Side-chain preferences of a minibinder against a Trm112 family protein

The target was a Trm112 family protein from an unclassified member of the Nitrososphaerota, and the sequence used may represent a single domain. Its binding site combined helical and loop segments, with hydrophobic side chains interspersed among charged ones. The starting binder was a helical miniprotein of 63 residues.

Target sequence: MNKKMIEILACPIDKHFPLELFELVSKGEVVSEGIIFCTKCSRFYPIIDEIPDMLPDELRDKNQHIEFLKKYKDDLPSKIVNEGLPWHL

Starting design: QSVADQMLDMLEIIGERGEVSEEEYQELKAAYDAVKNNLDNDPKALKVAYWMEAVIIFLELNQ

Computed backbone of the complex, before any changes:
Amino acid sequence: MNKKMIEILACPIDKHFPLELFELVSKGEVVSEGIIFCTKCSRFYPIIDEIPDMLPDELRDKNQHIEFLKKYKDDLPSKIVNEGLPWHL
Amino acid sequence: QSVADQMLDMLEIIGERGEVSEEEYQELKAAYDAVKNNLDNDPKALKVAYWMEAVIIFLELNQ
């Protein structure tokens, strides 16, 4: 995902904007791994393979996203890792 | 080129600029409407479609 995309995204659940972007792995302007975070509802949307996962909660891969949080727990704030939705560590 | 790849190409162009024209908004909506009923078999296509939906939501709130 190009990092400028964050400027034109709204939370698919509560329609909040702006969203927060956490870049974990980037190449130039392209974020290959990261997190999009809604400060209003506390939902996080991981970026994996340059694609944000903004699926509804019931369609998400819980195991993939939990492992993603474990991988980056020391690089992400507590509001995401310990309190984020739909799940956290 | 699949429809999901076409949607991804549109999102990449728009992402590089950080803005969307009225014409592009209409193209995004048309592309999203064309694919939303055909996404069940492709996890990548689902993610791209819901990503496009998040852009559409932003645009509708800011226009």

All structures and outcomes came from computational prediction, and none was measured in an assay. Each variant was made from, and compared with, the working design, meaning the best design up to that point.

At the start, binder helix 3 supplied most of the interface. Its W51 lay against target M1, M5, I51 and P52, while its F58 covered target E7, I8, L9, A10 and F17. Between them, binder A54 formed a backbone-to-backbone hydrogen bond with target A10. From helix 1, L11 reached target M5 and E16 made a backbone hydrogen bond to target K4.

L46F+W51F scored below the starting design. The smaller ring at binder position 51 kept target M1, M5 and P52 and reached L9, but gave up I51, which binder V48 now touched. At position 46, phenylalanine only grazed target L55, against which leucine had packed, and the bond from binder E16 to target K4 disappeared. Looser packing at either position could have been responsible.

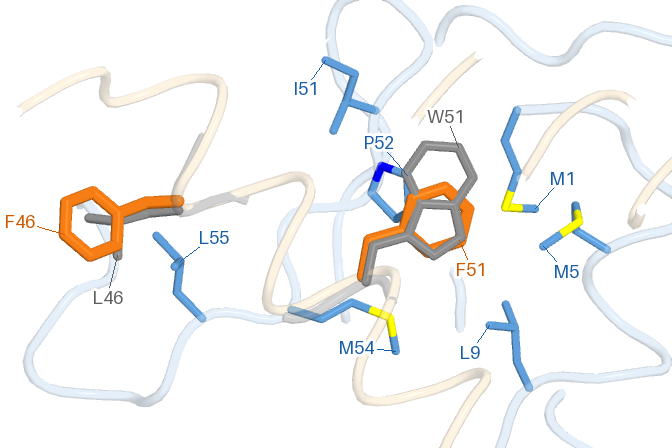
W51F and L46F beside target M1, M5, I51, P52 and L55, with old side chains in gray, new ones in orange and target residues in blue. Here and below, any dashes link polar atoms that lie close in one sampled model; only those that persist from model to model count as bonds in the text.

G18P+Y50H was a better predicted binder and became the working design. Glycine 18, in the loop after binder helix 1, had hardly reached target K4, E7 and I8, whereas proline rested against all three. Proline adds nonpolar surface and restricts the backbone, and either property might have offset the loss of the hydrogen bond from binder E16 to target K4. Histidine at position 50 kept the tyrosine's contacts with target L55 and P56. This variant alone could not apportion the gain.

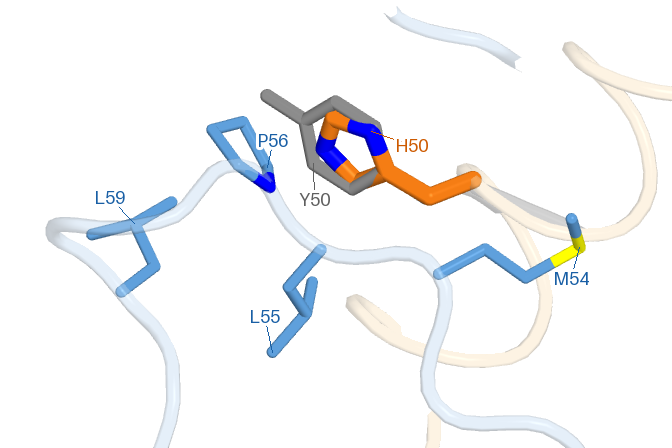
Y50H with target M54, L55, P56 and L59.

The predicted effect of G15K+A30S was negative. Lysine at binder position 15 lay against target N2 and M5, which glycine had only brushed, but nearby binder P18 lost its packing with target K4 and E7. Position 30, in helix 2, had no stable target contact with either side chain. The long lysine may have displaced the loop, although serine could also have weakened helix 2.

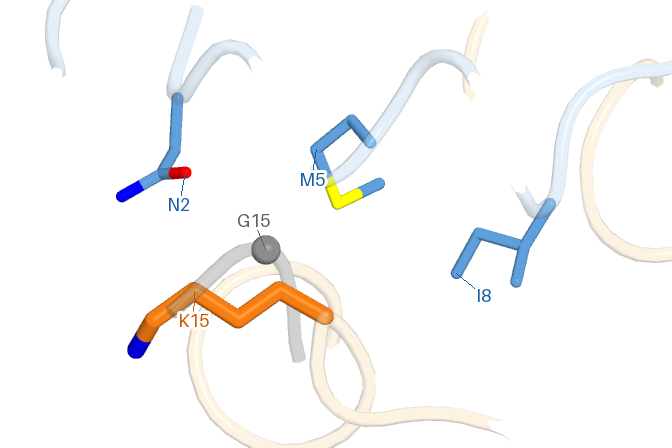
G15K with target N2, M5 and I8.

L11W scored far below the working design. Both side chains at this helix 1 position touched target M5. Elsewhere, binder L61 lost target F17, while binder L46 and V55 gained target L55 and I8, respectively. These exchanges did not readily explain so large a decline, though the bulky indole may have fitted poorly in a space suited to leucine.

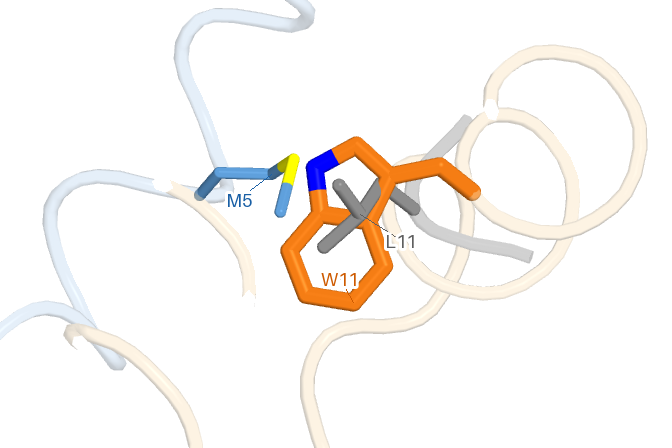
L11W next to target M5.

With E16D+N62D, predicted affinity was lower. Binder E16 had lightly touched target N2 and K4, whereas the aspartate sat close to target E29, a like charge. Near the binder's C terminus, asparagine had rested on target F17, and its acidic replacement held no lasting contact. Both charge repulsion and the lost packing were plausible causes.

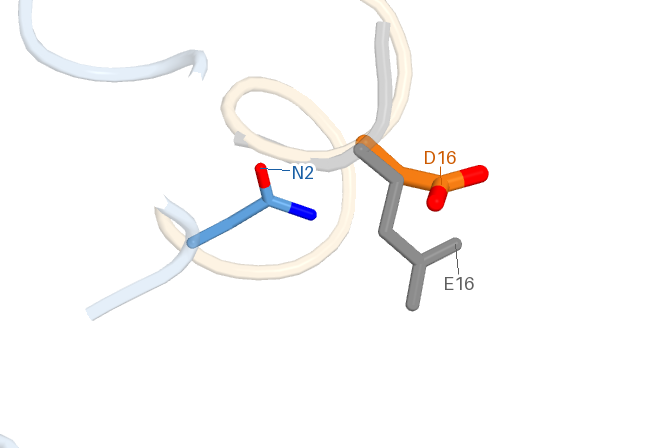
E16D near target N2.

G15M+A54W+V55Y+F58N was predicted to be very harmful. The binder could no longer be placed on the target with confidence, so only the former contacts offered clues. Binder A54 had sat against target M54, close enough to bond with the backbone of A10, which probably left little room for tryptophan. Asparagine at position 58 removed the ring that had covered target I8, L9 and F17, and positions 15 and 55, previously in marginal contact, both grew bulkier. No single mutation could be blamed.

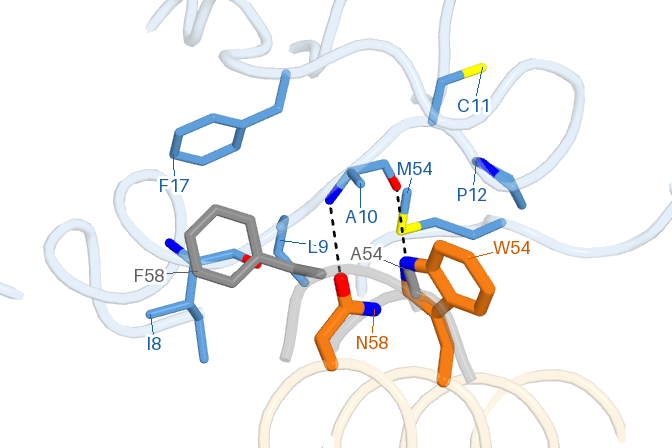
A54W and F58N with target I8, L9, A10, F17 and M54.

K44F+K47W+H50I+A54W was a much poorer predicted binder, and its position on the target was also unresolved. In the working design, K44 had touched target I51, K47 had lain along target D53 and L55, and H50 had met target L55 and P56. The mutations made this face more hydrophobic and removed a positive charge beside an aspartate. A54W, shared with the preceding variant, was a reasonable suspect but was not tested alone.

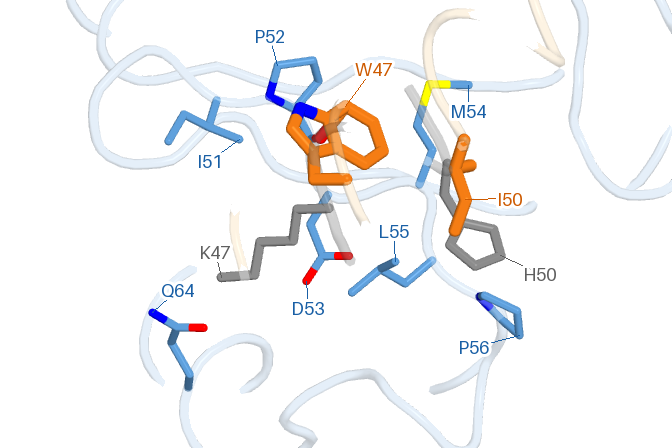
K47W and H50I with target I51, D53, L55 and P56.

I14L+E16D scored below the working design. Leucine at binder position 14 made firmer contact with target I8, and aspartate at 16 skimmed target N2 and K4 as glutamate had done. Binder E12 also moved away from the like charge of target E50. The contacts therefore did not account for the result. Both variants containing E16D had fared worse, possibly because aspartate favors helices less than glutamate does.

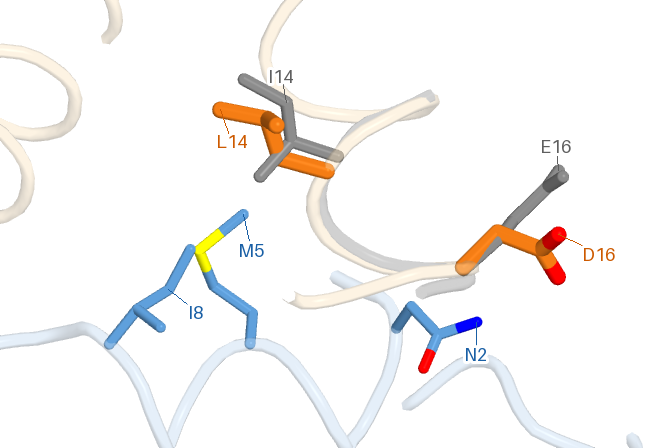
I14L and E16D with target N2, M5 and I8.

The reversion H50Y was predicted to be harmless but brought no gain, so histidine was retained. Tyrosine kept target L55 and P56 and extended to L59, while binder K47 picked up target I51. Since the two rings were about equivalent here, the earlier benefit of G18P+Y50H most likely came from the proline.

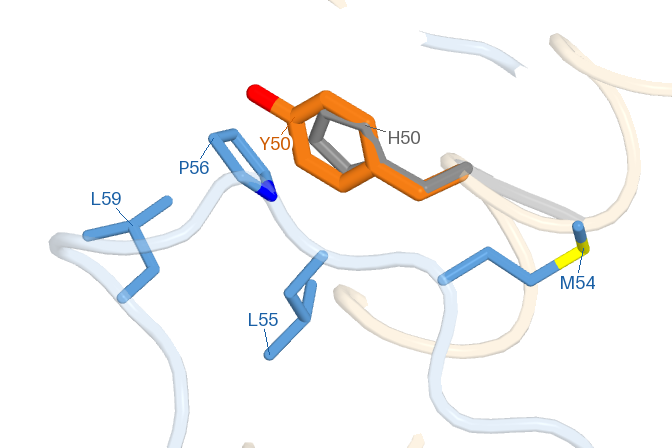
H50Y with target M54, L55, P56 and L59.

With L11F+A54S, predicted affinity was much lower. Phenylalanine still touched target M5. Serine preserved both the backbone bond to target A10 and the packing against M54, and it added a further hydrogen bond to the A10 backbone. Little in these contacts suggested a penalty. A hydroxyl can be costly to bury, but the result also echoed L11W, so an aromatic residue at position 11 might have been enough.

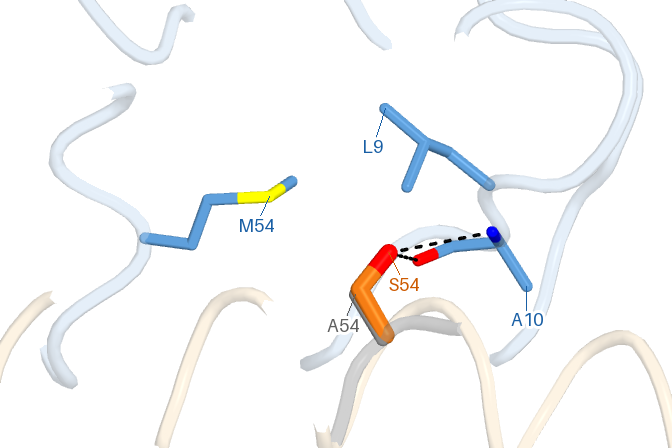
A54S with target L9, A10 and M54.

E24Q left predicted affinity essentially unchanged, and the working design stood. Neither glutamate nor glutamine at this helix 2 position engaged the target consistently, and the only new contact joined binder L46 to target L55. Removing a charge away from the interface appeared to matter little.

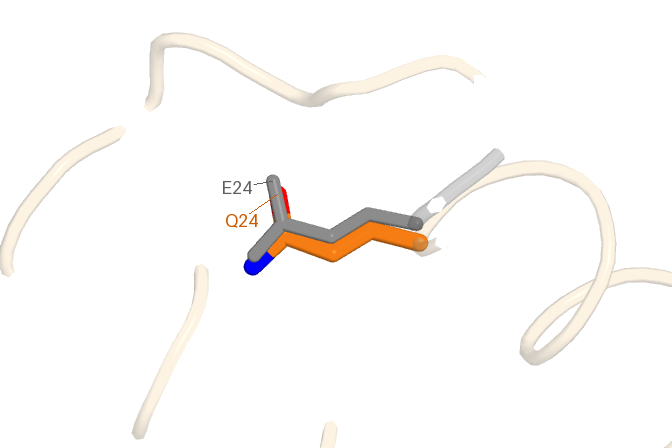
E24Q, with no target residue close enough to be drawn.

G15A+E16K+A54V+I57V had a negative predicted effect. Valine at binder position 54 touched target L9 and M54 but lacked the backbone bond to A10. At position 57, the shorter valine kept target K15 but lost A10. In helix 1, alanine 15 met target N2 and lysine 16 only grazed it, while binder P18 lost target K4 and E7, as it had in the variant containing G15K. A branched residue at 54 may have held the two backbones apart, although the mutations were not separated.

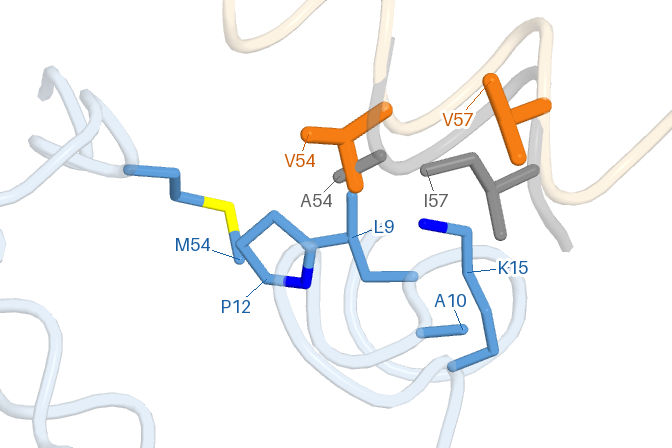
A54V and I57V with target L9, A10, P12, K15 and M54.

W51M was a far poorer predicted binder. Methionine kept only target P52, giving up M1, M5 and I51, and binder P18 again came away from target K4 and E7. New contacts from binder L8 and K47 to target I51 did not compensate. A slender, flexible side chain apparently could not span the hydrophobic patch that the broad indole had covered, a reading consistent with the milder decline of the variant containing W51F.

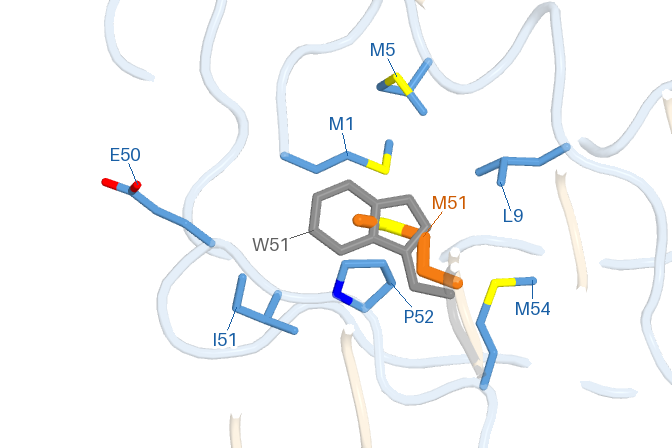
W51M with target M1, M5, L9, I51 and P52.

D9E+E12K+E24Q+P43I scored above the working design and replaced it. The modelled interface rearranged to bring in binder helix 2, where Q24 now formed a hydrogen bond to the backbone of target K4 and lay against M5 and I8. Binder V20 reached target I8, and binder E23 bonded to target N2, though it also approached the like charge of target E29. In exchange, binder L11 left target M5, and binder P18 left target K4 and E7.

Among the other mutated positions, isoleucine 43 in helix 3 gained a contact with target L55 that proline had lacked. Lysine 12 removed an acidic group from the vicinity of target E50 without forming a stable contact, and position 9 stayed off the interface. Because E24Q had been neutral alone, its new role apparently depended on one or more of these accompanying mutations.

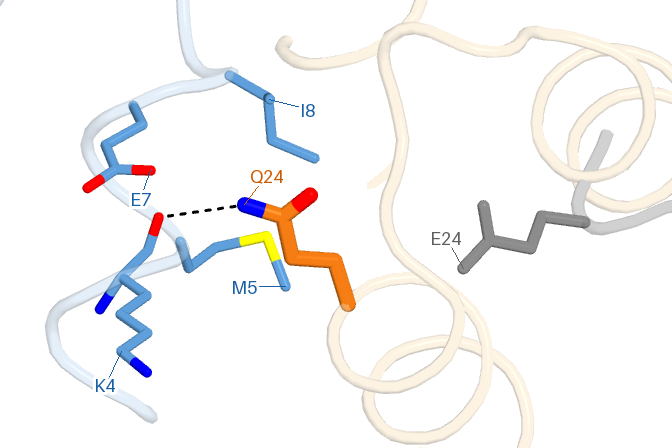
E24Q with target K4, M5, E7 and I8, the previous binder superimposed on the new pose.

L46Y+I57Y scored about level with the working design and was not adopted. At binder position 46, tyrosine only brushed target L55, as leucine had. Tyrosine 57 retained target P12 and K15 but lost A10, while binder E60 formed a salt bridge with target K15. The loss and the gain may have roughly cancelled.

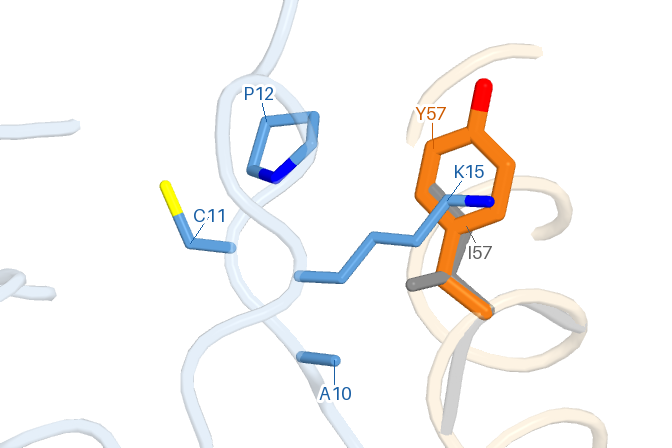
I57Y with target A10, C11, P12 and K15.

N38L was predicted to be helpful and was carried forward. Neither side chain at this binder loop position made lasting contact with the target, so the contacts did not explain the gain. Leucine may have acted indirectly, by steadying the connection between helices 2 and 3.

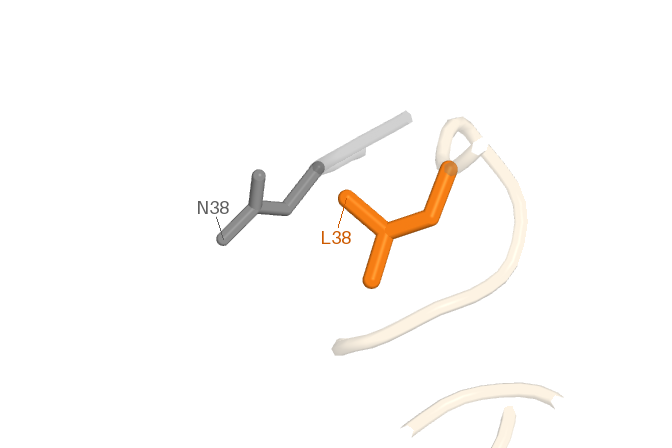
N38L, with the previous binder superimposed on the new pose and no target residue near enough to be drawn.

This last variant was the best overall and scored far above the starting design, from which it differed by D9E+E12K+G18P+E24Q+N38L+P43I+Y50H.

Final design: QSVADQMLEMLKIIGERPEVSEEQYQELKAAYDAVKNLLDNDIKALKVAHWMEAVIIFLELNQ

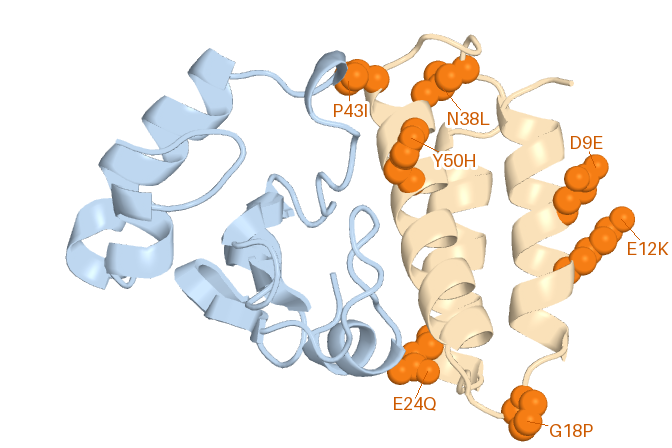
The whole final complex, with the target in pale blue, the binder in pale orange and side chains that differ from the start as orange spheres.

Taken together, the predictions favored a binder anchored by helix 3. It presented a broad aromatic W51 to target M1, M5 and P52, a small A54 that allowed the backbone bond to target A10, and the ring of F58 to target I8, L9 and F17. Around this core, binder K47 formed a salt bridge with target D53 and nonpolar I43 met target L55, while position 50 accepted histidine or tyrosine, and tyrosines at 46 and 57 were tolerated together. The predictions also favored proline at 18, leucine at 38, and a second contact surface on helix 2, where polar E23, Q24 and E27 bonded to target N2 or K4 and L28 rested on target M5. They disfavored shrinking binder W51 or placing an aromatic residue at 11. Less certainly, since these mutations came only in combinations, they also argued against enlarging G15 or A54, introducing aspartate at 16, and removing the ring at 58.